Side-chain replacements in a minibinder for an ImmA/IrrE family metallo-endopeptidase

The target is an ImmA/IrrE family metallo-endopeptidase from Pseudomonadota: MTTTAPTIRYDIFIAGDLARAKQTCRSFCFGIGFCVTVEPVTYIYTGAEEEGVRVGIINYPRFPADKETLHRRARELAHQLLHDLFQHSYSIVGPDETEWFSRRPA

The starting minibinder: RKEIEALSDDEALELAREAGLKVNKDDNGNIEIKLPDGTVVYKVKMNPKSSFSRSDFIERLKLILKQIL

Every structure and every effect on binding described here is a computed prediction, not a measurement.

Round 1. Binder S50, in a loop, hydrogen-bonds to the backbone of target G47, while binder I64, in helix 2, rests against target F86. Verdict on S50Q with I64M?

Prediction: Strongly detrimental, so the starting sequence remains the working design. No reliable bound arrangement emerges. Both side chains grow longer and may fit poorly, but their effects cannot be separated.

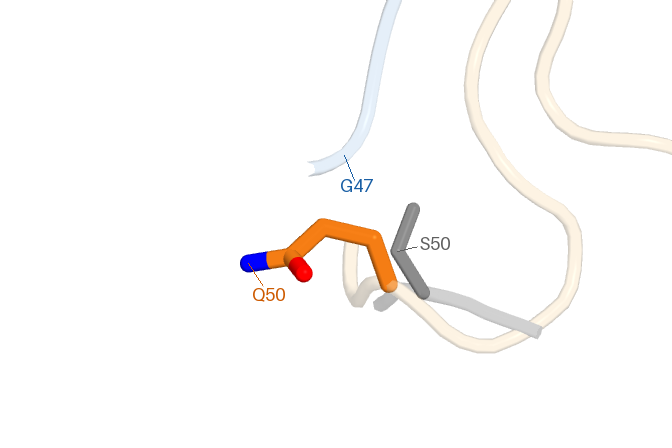
S50Q beside target G47, with the old side chain gray, the new one orange and the target blue. Each close-up shows one of several predicted models, with close polar atoms joined by dashes; the discussion ignores those that don't recur across predictions.

Round 2. Binder V44, in strand 3, touches target E50, and binder L63, in helix 2, nestles among target F86, Q87, H88 and R103. What's the binding outcome of V44K with L63Q?

Prediction: A reduction, and the pair is dropped. The binder's placement becomes uncertain. Trading hydrophobic side chains for charged or polar ones plausibly costs packing at either site.

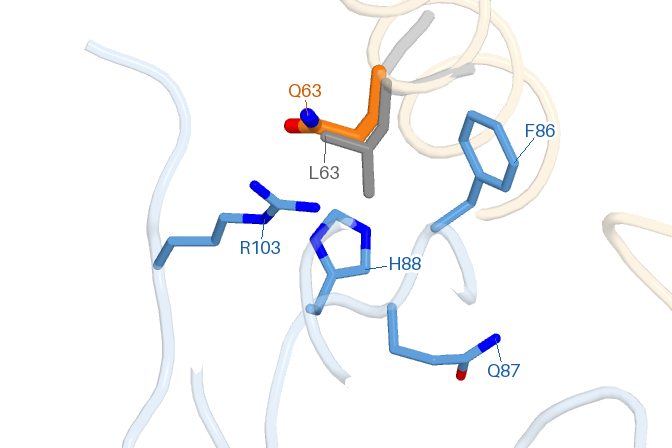
L63Q among target F86, Q87, H88 and R103.

Round 3. Binder V44 and I64 lie against target E50 and F86, respectively. Does V44A with I64F leave affinity intact?

Prediction: No, modelled affinity drops sharply, and neither is kept. The complex is too uncertain to read contacts from. Alanine may leave a gap, or the rigid phenylalanine ring may crowd its neighbors.

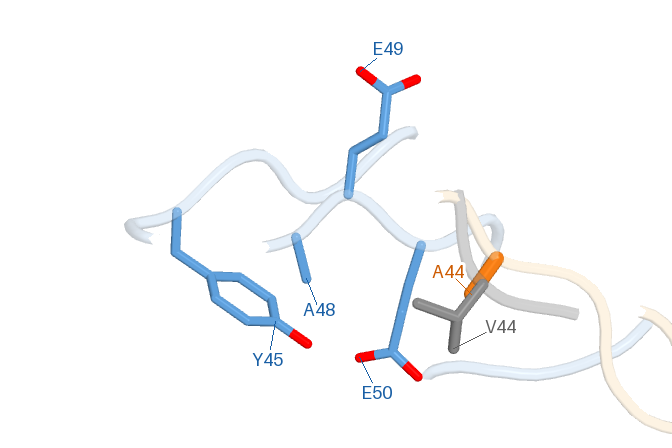
V44A near target Y45, A48, E49 and E50.

Round 4. Binder M46, in strand 3, only grazes target G47 and A48, while binder E59, in helix 2, forms a salt bridge with target R104. Weaker or stronger: the binder with M46Y and E59D?

Prediction: Stronger, and both enter the working design. Y46 settles against target A48, and the shorter D59 keeps the salt bridge. The broad ring may supply packing that methionine lacks, though this round alone cannot assign credit.

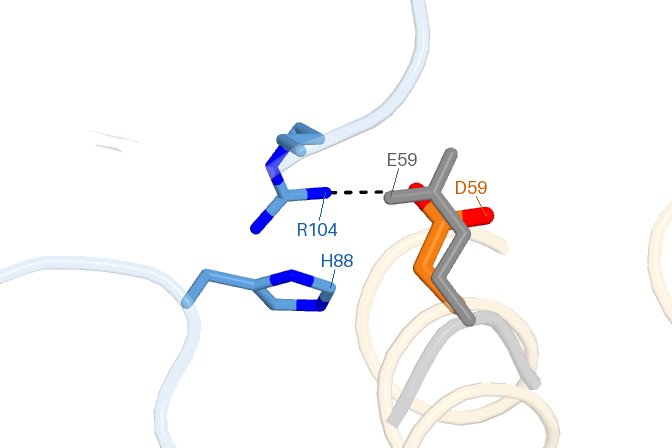
E59D with target H88 and R104.

Round 5. Binder I31, in strand 2, has no lasting contact with the target, and binder T39, in a loop, leans on target R20. Verdict on I31V with T39S?

Prediction: Beneficial, and both are carried forward. Each side chain loses a methyl group. V31 stays out of the interface and S39 merely brushes target R20, so the contacts do not explain the gain.

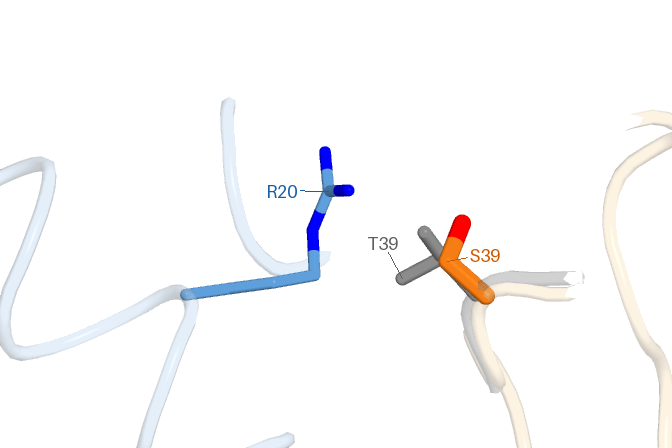
T39S beside target R20.

Round 6. Binder L63 fills the space among target F86, Q87, H88 and R103. What's the binding outcome of L63A?

Prediction: A large reduction, so leucine stays. Alanine reaches only target H88. This lone replacement ties the loss to position 63, probably because a methyl group cannot cover the surface that leucine buries.

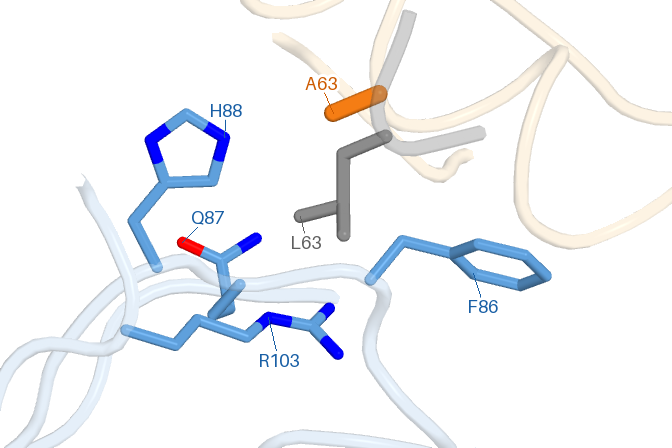
L63A among target F86, Q87, H88 and R103.

Round 7. Binder F57 and K66 sit in helix 2, neither in steady contact with the target. Does F57L with K66E leave affinity intact?

Prediction: No, computed affinity actually increases, and both join the working design. Neither new residue engages the target. Elsewhere, binder R60 regains a hydrogen bond to the backbone of target F86, and binder K45 loses its packing against target E49. The benefit may be indirect, through helix positioning or overall charge.

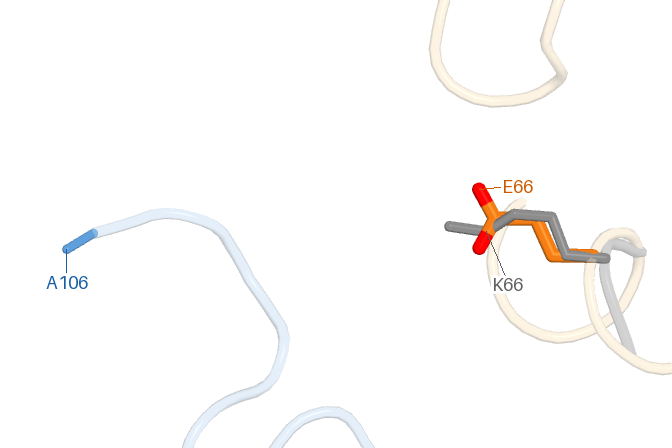
K66E with target A106.

Round 8. Binder K45, in strand 3, pairs backbone to backbone with target E49, and binder I64 touches target F86. Weaker or stronger: the binder with K45N and I64F?

Prediction: Much weaker, and both are discarded. No dependable binding mode appears. I64F also features in round 3, which casts suspicion on its bulk, but asparagine is a poor strand former and could contribute.

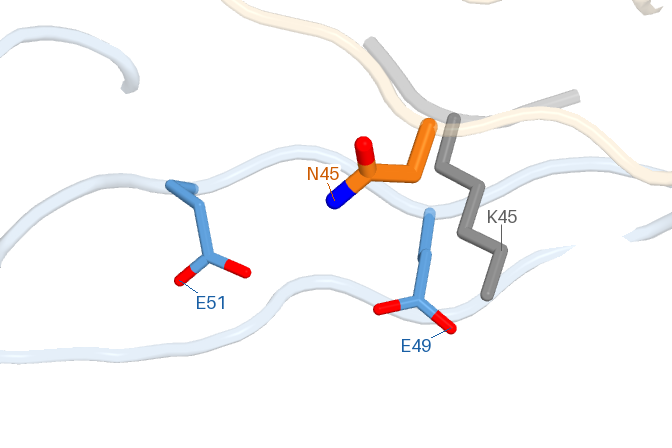
K45N near target E49 and E51.

Round 9. Binder S50 now simply rests against target G47, and binder I68, near the end of helix 2, meets target F86. Verdict on S50A with I68A?

Prediction: Detrimental, leaving the working design unchanged. Both alanines keep those contacts, but binder L35 loses touch with target F86. Thinner hydrophobic cover around that ring is a possible cause.

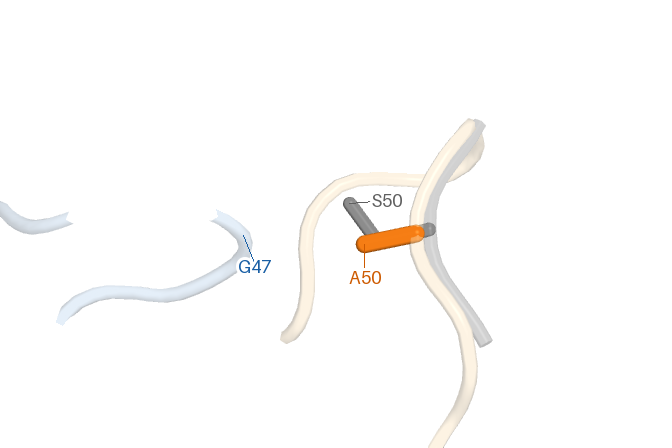
S50A beside target G47.

Round 10. Binder Q67, in helix 2, lies against target H83 and F86 and hydrogen-bonds to target R103 and the H83 backbone. What's the binding outcome of Q67R?

Prediction: A large reduction, so glutamine stays. Arginine retains the packing but loses the hydrogen bonds and brings positive charge close to target R103. Binder L35 and I68 also come away from target F86. A neutral amide that both donates and accepts hydrogen bonds seems better suited here.

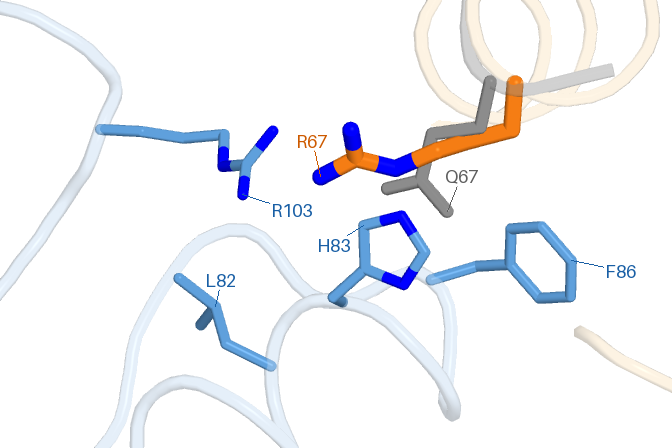
Q67R with target L82, H83, F86 and R103.

Round 11. Binder K45 shares a backbone hydrogen bond with target E49, while binder Q67 links target H83 and R103. Does K45R with Q67R leave affinity intact?

Prediction: No, expected affinity falls steeply, and the pair is dropped. R45 keeps the backbone bond and adds packing against target E49. R67 hydrogen-bonds to target H83 and forms a salt bridge with target D84, but sits near the positive target R20. Binder E66 gains a salt bridge with target R103. These additions apparently cannot offset losing the glutamine and meeting another like charge.

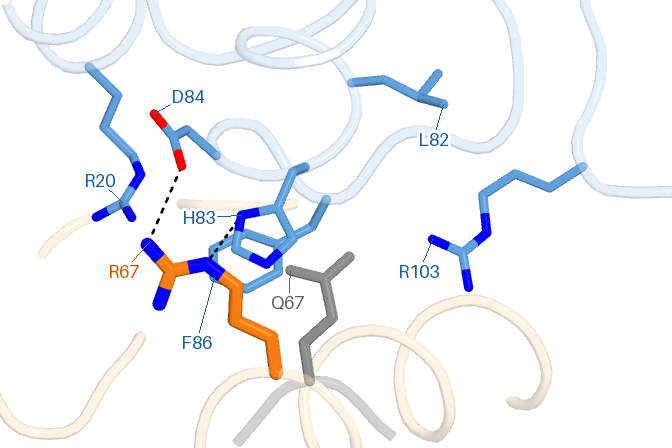
Q67R with target R20, L82, H83, D84, F86 and R103.

Round 12. In the binder's loops, S39 skims target R20 and S50 touches target G47. Weaker or stronger: the binder with S39D and S50N?

Prediction: Neither, and the working design stands. D39 forms a salt bridge with target R20, N50 stays against target G47, and binder K45 regains packing with target E49. The new charge pair may only repay the cost of shedding water, or the replacements may cancel out.

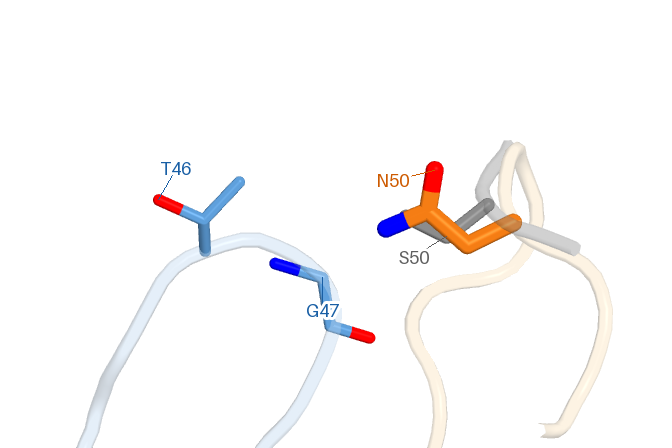
S50N beside target T46 and G47.

Round 13. Binder D59 lies against target R104 and forms a salt bridge with it. Verdict on D59E?

Prediction: Neutral, so aspartate is retained. Glutamate keeps the salt bridge without the packing, and binder K45 again settles against target E49. Either acid seems to serve, which suggests that M46Y drives the gain in round 4.

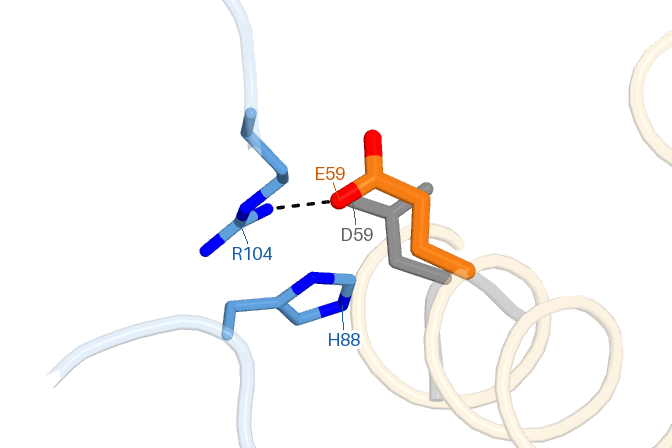
D59E with target H88 and R104.

Round 14. Binder R60, in helix 2, hydrogen-bonds to the backbone of target F86. What's the binding outcome of R60T?

Prediction: An improvement, and it enters the working design. T60 hydrogen-bonds to target H88 instead. Binder K45 gains packing with target E49, while binder I68 leaves target F86. A small, uncharged hydroxyl side chain may fit better than a long cation near a surface carrying target R103 and R104.

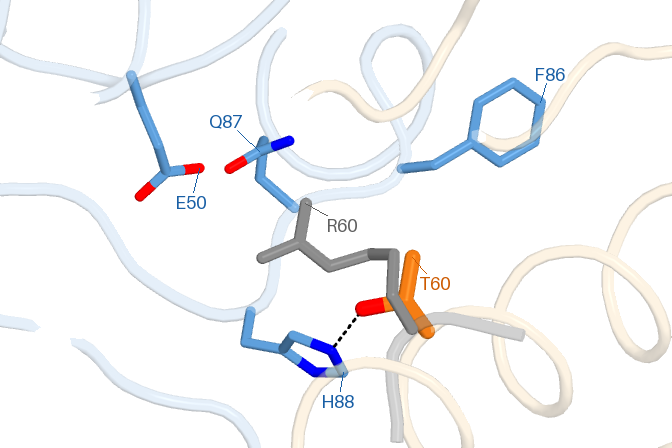
R60T with target E50, F86, Q87 and H88.

Round 15. Binder Y46 rests on target A48, and binder T60 hydrogen-bonds to target H88. Does Y46L with T60R leave affinity intact?

Prediction: No, modelled affinity drops greatly, and neither is kept. L46 hardly reaches target G47 and A48, and R60 returns to the backbone of target F86. Binder I68 regains that ring, but binder D56 loses its salt bridge with target R104. Undoing round 14 probably explains part of the loss, and removing the tyrosine may add to it.

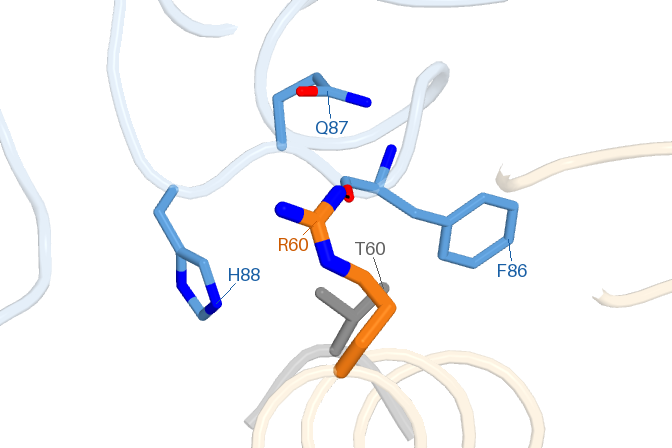
T60R with target F86, Q87 and H88.

Round 16. Binder V41, in strand 3, touches target R20 and F86, and binder Q67 hydrogen-bonds to target H83 and R103. Weaker or stronger: the binder with V41M and Q67L?

Prediction: Much weaker, and both are set aside. The binder cannot be placed with confidence. Leucine's side chain cannot make glutamine's hydrogen bonds, and methionine may be too long for valine's space, so either could be responsible.

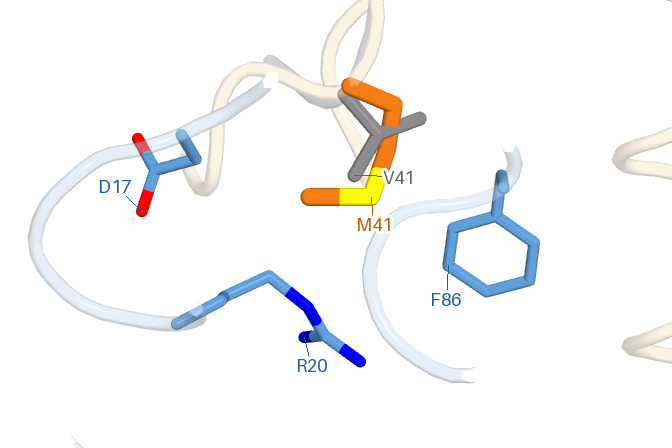
V41M near target D17, R20 and F86.

Round 17. Binder Y46 covers target A48, and binder Q67 sits among target H83, F86 and R103. Verdict on Y46Q with Q67R?

Prediction: Strongly detrimental, and the pair is dropped. Q46 makes only glancing contact with target G47 and A48. R67 keeps the bond to the backbone of target H83 but lies near the like charge of target R103. Packing also lapses between binder D59 and target R104, and between binder L63 and target Q87. Given round 10, Q67R could account for much of the loss.

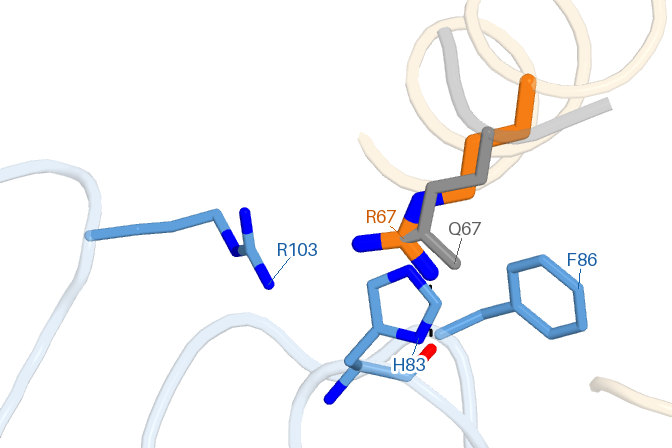
Q67R with target H83, F86 and R103.

Which design comes out best? It is the working design from round 14, which carries I31V, T39S, M46Y, F57L, E59D, R60T and K66E and is predicted, with a confidently modelled interface, to bind far better than the start.

Its sequence: RKEIEALSDDEALELAREAGLKVNKDDNGNVEIKLPDGSVVYKVKYNPKSSFSRSDLIDTLKLILEQIL

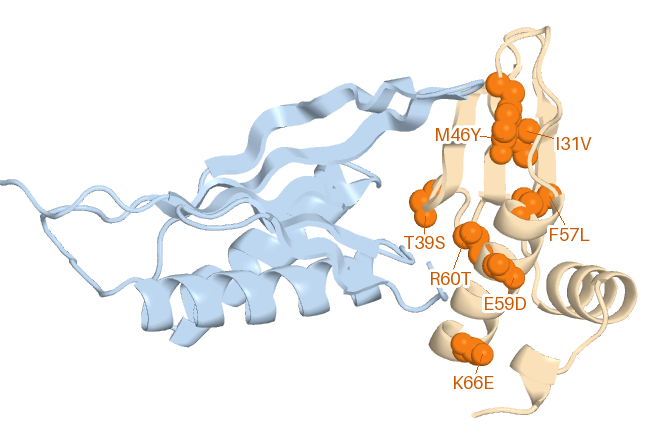
The final complex, with the target pale blue, the binder pale orange and side chains that differ from the start as orange spheres.

What does this target want from a binder? The predictions favor hydrophobic cover around target F86 from binder V41, L63 and I64, with Q67 hydrogen-bonding to target H83 and R103. Single replacements support leucine at 63, glutamine at 67 and threonine at 60, which reaches target H88. The case for V41 and I64 rests on paired changes.

They also favor acids at binder 56 and 59 facing target R104, with either length tolerated at 59. Along strand 3 and the following loop, binder K45 and N47 pair through their backbones with target E49 and G47, binder V44 meets target E50, and tyrosine appears preferable at binder 46, over target A48.

The predictions disfavor shrinking binder 63 to alanine and placing arginine at 60 or 67. Less certainly, they disfavor phenylalanine or methionine at 64 and losing the ring at 46. An added salt bridge does not guarantee stronger predicted binding.